Designing a nanobody against an HMA domain-containing protein

The target is an HMA domain-containing protein from Methylobacteriaceae, or one domain of it: MTVYKVKGMTCAGCARAIERAIRKQVTGNPAVEVDLEKGEVQVGNDADPQIVNFAIEGLGYQVEAVR

The starting nanobody, numbered sequentially along its chain: EVQLVESGGGLVQPGGSLTLSCAASGFAVSSNAMAWYRQAPGKKRELVAGITSSGRTAYMDSVKGRFTISRDNAKNSVYLQMNSLRAEDTAVYYCATMVVDEDGDDWDPSFLWGQGTLVTVSS

Computed backbone of the complex, before any changes:
Amino acid sequence: MTVYKVKGMTCAGCARAIERAIRKQVTGNPAVEVDLEKGEVQVGNDADPQIVNFAIEGLGYQVEAVR
Amino acid sequence: EVQLVESGGGLVQPGGSLTLSCAASGFAVSSNAMAWYRQAPGKKRELVAGITSSGRTAYMDSVKGRFTISRDNAKNSVYLQMNSLRAEDTAVYYCATMVVDEDGDDWDPSFLWGQGTLVTVSS
Repeated sequence: MTVYKVKGMTCAGCARAIERAIRKQVTGNPAVEVDLEKGEVQVGNDADPQIVNFAIEGLGYQVEAVR
Repeated sequence: EVQLVESGGGLVQPGGSLTLSCAASGFAVSSNAMAWYRQAPGKKRELVAGITSSGRTAYMDSVKGRFTISRDNAKNSVYLQMNSLRAEDTAVYYCATMVVDEDGDDWDPSFLWGQGTLVTVSS
């Protein structure tokens, strides 16, 4: 799993929007898990980090780090 | 009131180049994430390239090194420069921006699409 550190993600609706955006833009039905307490989004290693970054930032959140 | 209009599609030989344009109205391209998608016959629409409001770009693997997304804030437009075109790039290309409709506690992202411009790569 690749971990994306996301600023501004503070609610359950935010988590669902991020998951939906990633699934709409990344092919292959990626594994997506959102941890609101840590401010982290985990996406399966097969997902291209550039596309995941774009999906998250397209909603107005900021990806601070990818690890 | 919000509108995206694509242009620049056409017929081109393999190895050729083409520049797509997307004129936006009703919002500023500088303040929104913008993307190009494409849809080939019988396939799902797929992300080709995106540019965020901060200028971060994203490309699908098959177009990296060949396509470049850019924007011109003064013209409120986004462009897709396509080089080294291949037959598999044949598709209708759509300009898009992501919009979010707030409805209670559930934010549902959706896309505003242009009408599309056809790119055909054929020998």

Every structure and effect on binding here is a computed prediction, not a measurement.

Variant 1. R56N and M98Y together leave predicted affinity about the same. In the binder's CDR2, Arg56 forms a salt bridge with target Glu57, whereas the shorter Asn only grazes Glu57 and Asn53. In CDR3, Tyr98 keeps methionine's contact with target Gly58 but trades packing against Leu59 for a hydrogen bond to Gln25. Gains and losses may cancel, and the starting design remains the parent.

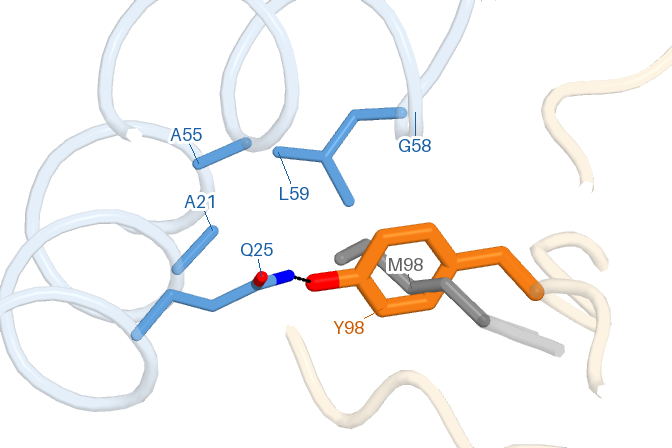
M98Y near target Gln25, Gly58 and Leu59, with the old side chain gray, the new one orange and target residues blue. Each close-up shows one of several predicted models, with close polar atoms joined by dashes; the text follows the consensus of the predictions, so the two can differ.

Variant 2. I51L is expected to have little effect on affinity and is not kept. Both side chains at this CDR2 position merely brush target Phe54, so rearranging a hydrophobic branch probably matters little. Binder Arg56 gains a hydrogen bond to the backbone of target Val63, without evident benefit.

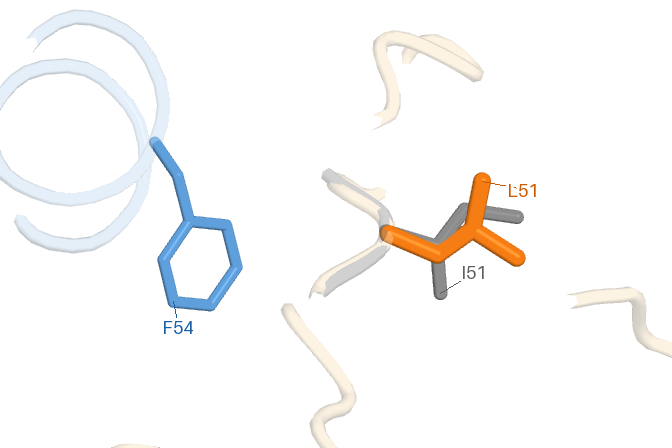
I51L beside target Phe54.

Variant 3. With F111Y, the predicted stability of the complex holds steady. Phe111 in CDR3 rests against target Gln25. Tyrosine preserves the ring and that contact, adding a hydrogen bond to Gln25 and packing against Lys24. The new bond may only replace one made with water, and the parent stays.

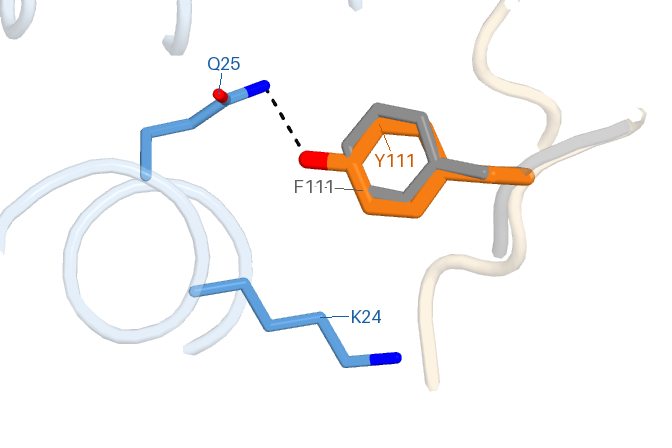
F111Y with target Lys24 and Gln25.

Variant 4. R56Q and W107P are predicted to stabilize the complex. In CDR3, bulky Trp107 only skims a target helix, whereas proline nestles against its Gly13 and Ala17 and makes a backbone hydrogen bond to Arg20. A compact, rigid residue may help the loop settle on these small helix residues. Meanwhile, binder Gln56 gives up the salt bridge to target Glu57. Neither change is tested alone, and both pass into the new parent.

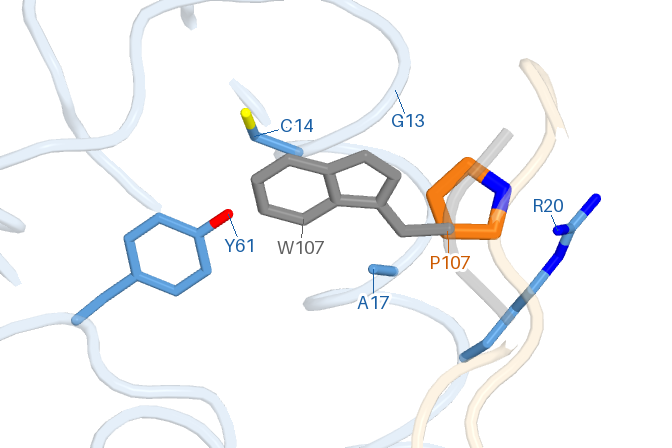
W107P with target Gly13, Cys14, Ala17 and Arg20.

Variant 5. Combining V100F with P107Q is expected to reduce affinity, so both are dropped. In the parent, Val100 lightly touches target Leu59 and Pro107 lies against target Gly13 and Ala17. The variant cannot be placed reliably, so crowding by phenylalanine and loosening of CDR3 by glutamine are only possibilities.

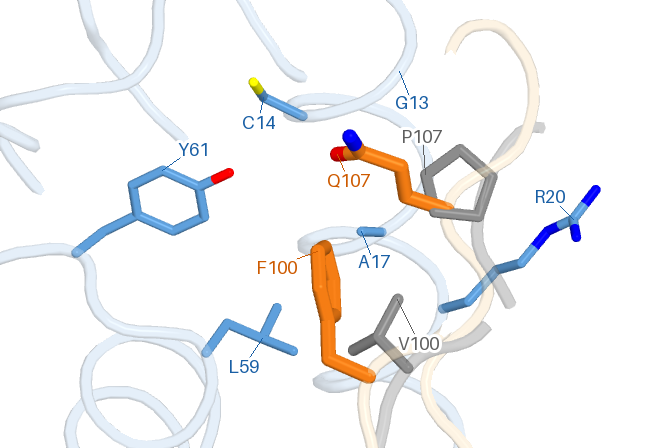
P107Q and V100F with target Gly13, Ala17, Arg20 and Leu59.

Variant 6. A35W and D105W are predicted to destabilize the complex and are discarded. Ala35 in CDR1 sits against target Phe54, while Asp105 in CDR3 lies at the edge of target Gly13 and Arg16. No dependable binding geometry emerges. Tryptophan may be too large beside Phe54, or the lost negative charge near Arg16 may matter.

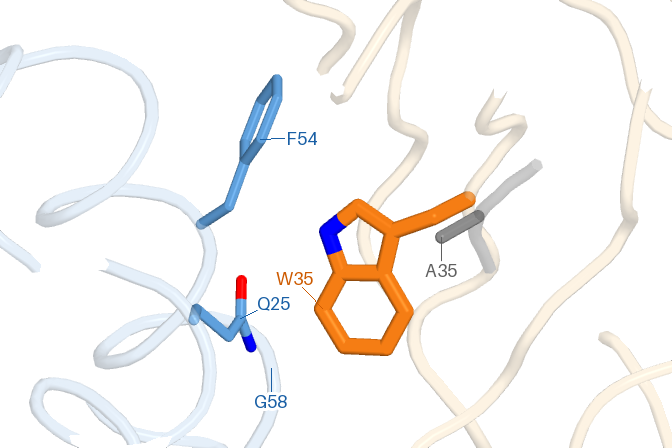
A35W with target Gln25, Phe54 and Gly58.

Variant 7. Q56S makes no appreciable difference to expected affinity. Like glutamine, serine makes only glancing contact with target Asn53 and Glu57, suggesting that this position contributes little here. Binder Thr52 gains a hydrogen bond to target Glu57 while binder Met98 loses its packing against target Gln25. The parent keeps Gln56.

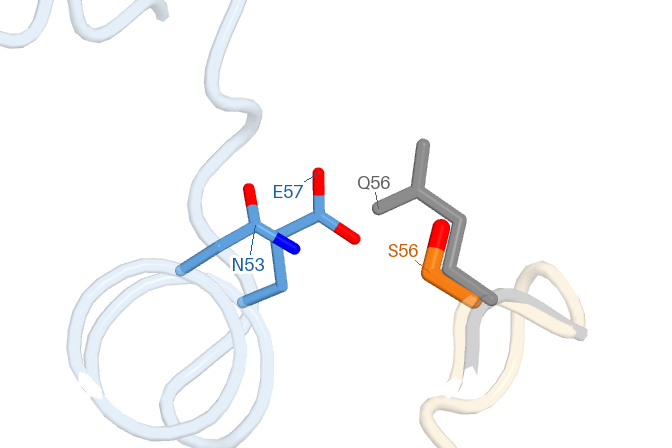
Q56S near target Asn53 and Glu57.

Variant 8. G50E with D106G is predicted to destabilize the complex severely, and neither is kept. The parent's Asp106 forms salt bridges with target Arg16 and Arg20, which glycine cannot do. In CDR2, glutamate puts bulk and charge where Gly50 just meets the hydrophobic ring of target Phe54. Either could be costly, though the variant's own contacts are uncertain.

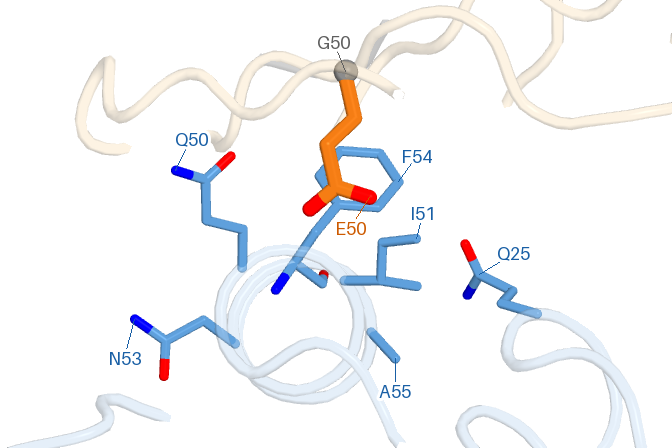
G50E laid onto the parent's pose, near target Gln50, Ile51 and Phe54.

Variant 9. For Y59I plus D106S, the expectation is reduced affinity, and the parent stands. Binder Tyr59 has only marginal contact with target Asp48 and Gln50, while Ser106 lacks the charge that pairs with target Arg16 and Arg20. That loss is a plausible cause, but the changes are not separated and the modelled arrangement is unreliable.

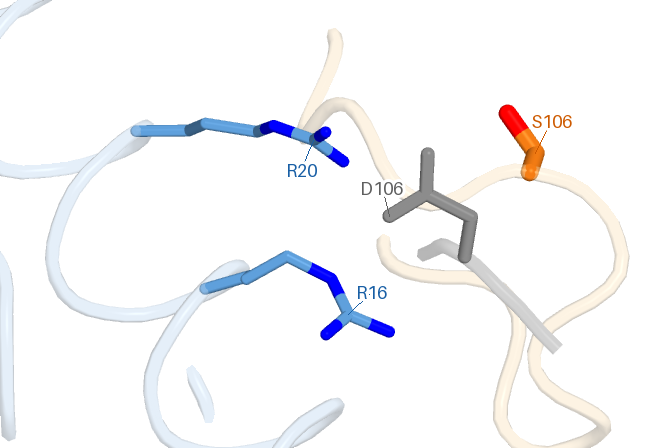
D106S laid onto the parent's pose, with target Arg16 and Arg20.

Variant 10. S110D leaves the complex about as stable as before in the prediction and is not adopted. Ser110 in CDR3 hardly reaches target Lys24, whereas aspartate forms a salt bridge with it. Binder Asp108 already pairs with that lysine, so a second acid may add little.

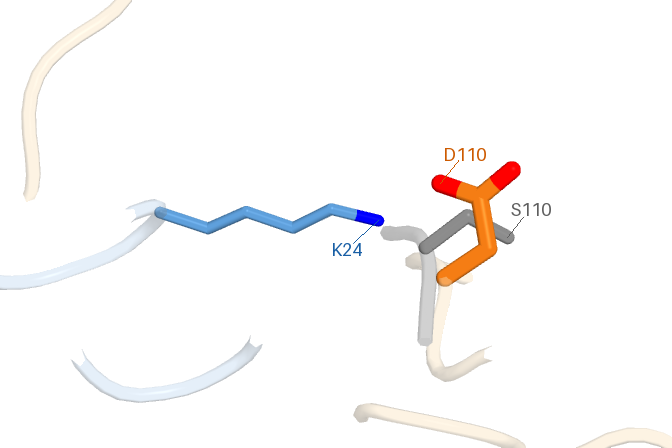
S110D beside target Lys24.

Variant 11. G50H is expected to reduce affinity. Histidine presses against target Gln50 and Phe54, where glycine only grazes the latter. The surrounding contacts shift: binder Tyr37 gains packing against Phe54, but binder Thr52 loses it, and binder Ala33 loses its packing against target Gly58. A side chain here seems to push the binder into a less favorable fit, and Gly50 stays.

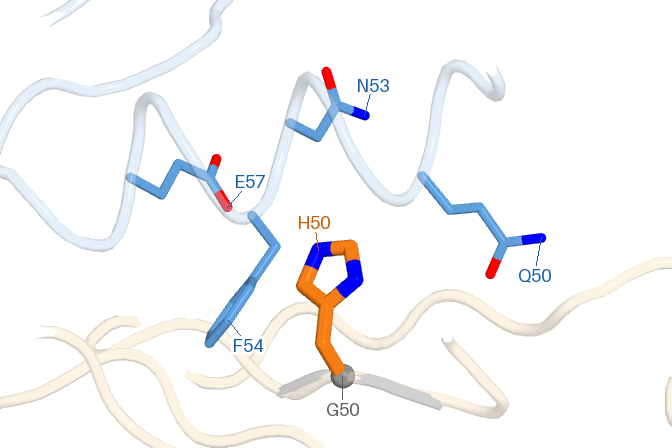
G50H with target Gln50, Asn53, Phe54 and Glu57, with the parent laid onto the new pose.

Variant 12. Together, G50N and F111Y are predicted to destabilize the complex and are set aside. The parent's Gly50 and Phe111 face target Phe54 and Gln25, respectively, but the new contacts cannot be assigned with confidence. Since F111Y alone is neutral in the earlier parent, suspicion falls on the added bulk of Asn50.

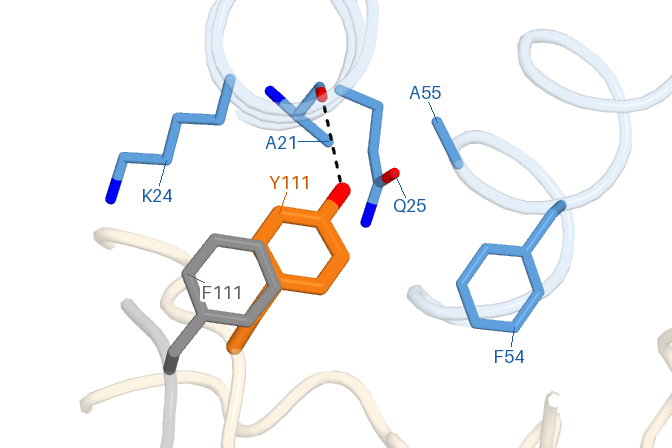
F111Y with target Ala21, Lys24, Gln25 and Phe54.

Variant 13. F111L reduces expected affinity and is not carried forward. Leucine is still hydrophobic, but it scarcely reaches target Gln25, against which phenylalanine lies. Given that tyrosine is tolerated in variant 3, this position appears to need the reach and flat face of an aromatic ring.

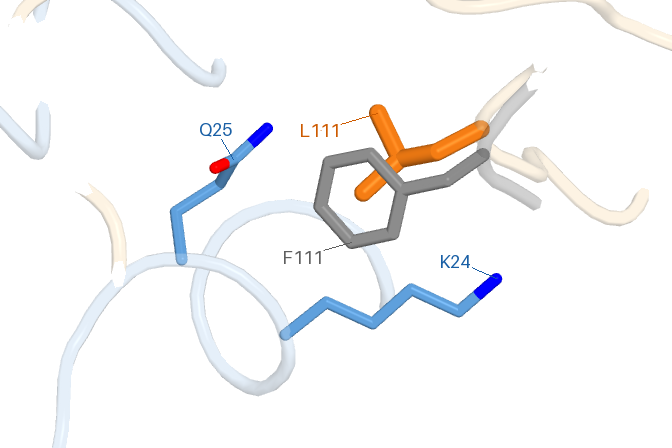
F111L with target Lys24 and Gln25.

Variant 14. T57G and Y59Q are expected to reduce affinity sharply, leaving the parent in place. Both original CDR2 residues touch target Gln50 only lightly, and the variant has no trustworthy placement, so contacts do not explain the drop. Threonine and tyrosine may instead support the shape of the loop.

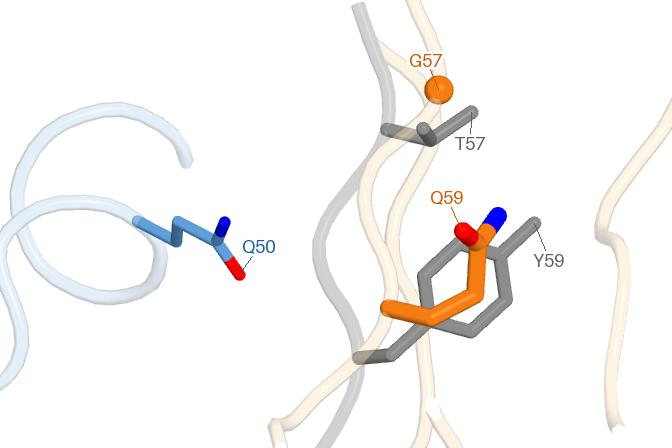
Y59Q and T57G near target Gln50.

Variant 15. With A33S and P107F, predicted affinity is essentially unchanged, and so the parent is retained. Ser33 in CDR1 keeps alanine's packing against target Phe54 but not Gly58. Phe107 reproduces proline's contacts and adds target Cys14, while binder Asp108 loses its salt bridge to target Lys24. Proline's rigidity is apparently not the only way to fit this helix.

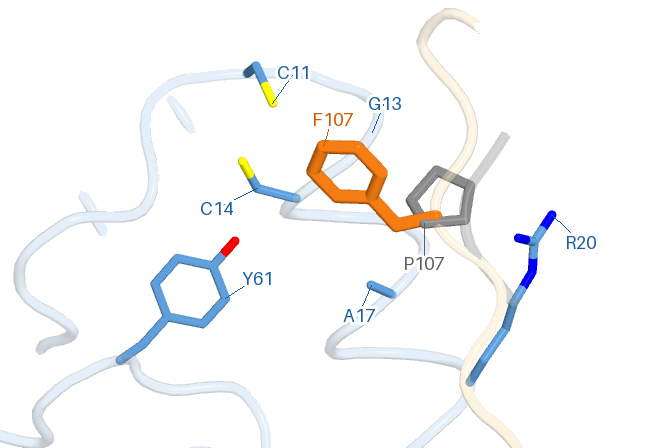
P107F with target Gly13, Cys14, Ala17 and Arg20.

Variant 16. G50V paired with S54Q is predicted to destabilize the complex, and both are dropped. The parent's Gly50 and Ser54 just brush target Phe54 and Glu57, respectively, and the variant's position is uncertain. Crowding by valine would agree with the other replacements of Gly50, though Gln54 may contribute.

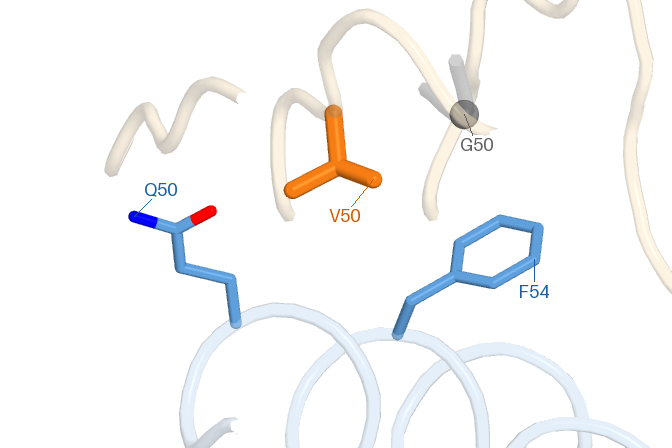
G50V with target Gln50 and Phe54.

Variant 17. S54R and E102Y are expected to enhance affinity greatly. Where Ser54 hardly reaches target Glu57, the long, positive arginine forms a salt bridge with it, lies against Gln62 and hydrogen bonds to the backbone of Val63. In CDR3, Glu102 has no lasting target contact, but tyrosine packs against target Ala17 and hydrogen bonds to Tyr61. Both changes extend the interface, so the credit cannot be divided, and this variant becomes the parent.

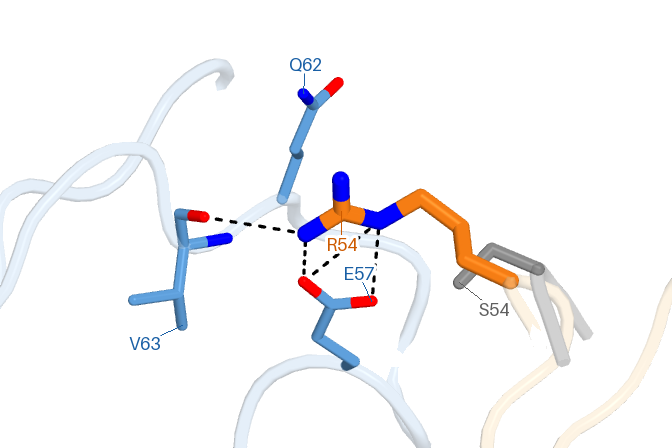
S54R with target Glu57, Gln62 and Val63.

Variant 18. D103S is predicted to stabilize the complex and is kept. Neither aspartate nor serine at this CDR3 position makes a persistent target contact, so direct interactions do not explain the gain. Binder Phe111 now also rests against target Lys24, which may reflect a small adjustment of the loop.

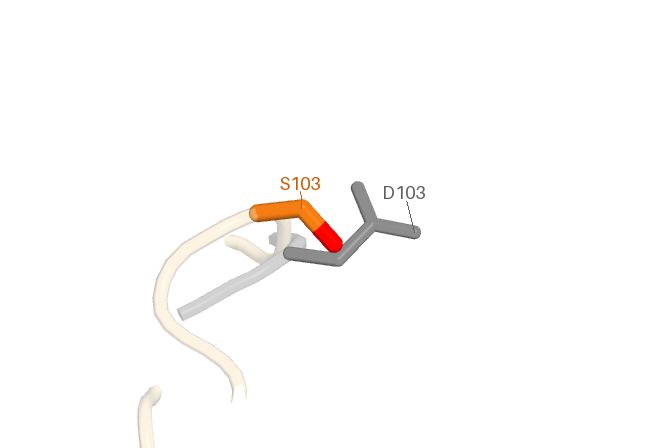
D103S, with no target residue close enough to be drawn.

Variant 18 is the best design overall, carrying S54R, R56Q, E102Y, D103S and W107P. Its interface is modelled with confidence, and its predicted affinity is far higher than that of the starting nanobody.

The final sequence: EVQLVESGGGLVQPGGSLTLSCAASGFAVSSNAMAWYRQAPGKKRELVAGITSRGQTAYMDSVKGRFTISRDNAKNSVYLQMNSLRAEDTAVYYCATMVVDYSGDDPDPSFLWGQGTLVTVSS

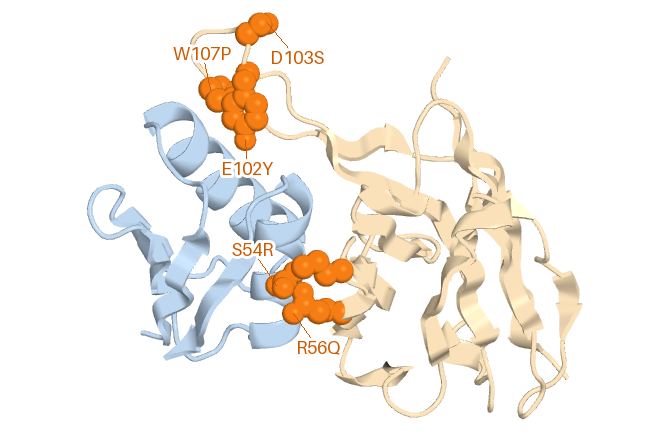
The final complex, with the target pale blue, the binder pale orange and side chains that differ from the start as orange spheres.

The predictions favor a binder that surrounds target Phe54 closely, using small Ala33 and Ala35 alongside Leu47 and Thr52, with glycine at position 50. Nearby, arginine at binder position 54 complements target Glu57 and is favored jointly with Tyr102, which reaches target Ala17 and Tyr61. In CDR3, acidic Asp106 and Asp108 match the target's basic Arg16, Arg20 and Lys24. Nonpolar Met98, Pro107 and Pro109 cover target Gly13, Ala17, Ala21 and Leu59, and position 111 does best with an aromatic ring against target Gln25. Serine is preferred to aspartate at binder position 103.

The predictions argue against adding a side chain at binder position 50 or losing the ring at 111. On the weaker evidence of paired changes, they also discourage removing the charge at 106, placing large aromatics at 35 or 100, and replacing Thr57 or Tyr59. Extra polar contacts from positions 110 and 111 to target Lys24 and Gln25 bring no predicted gain.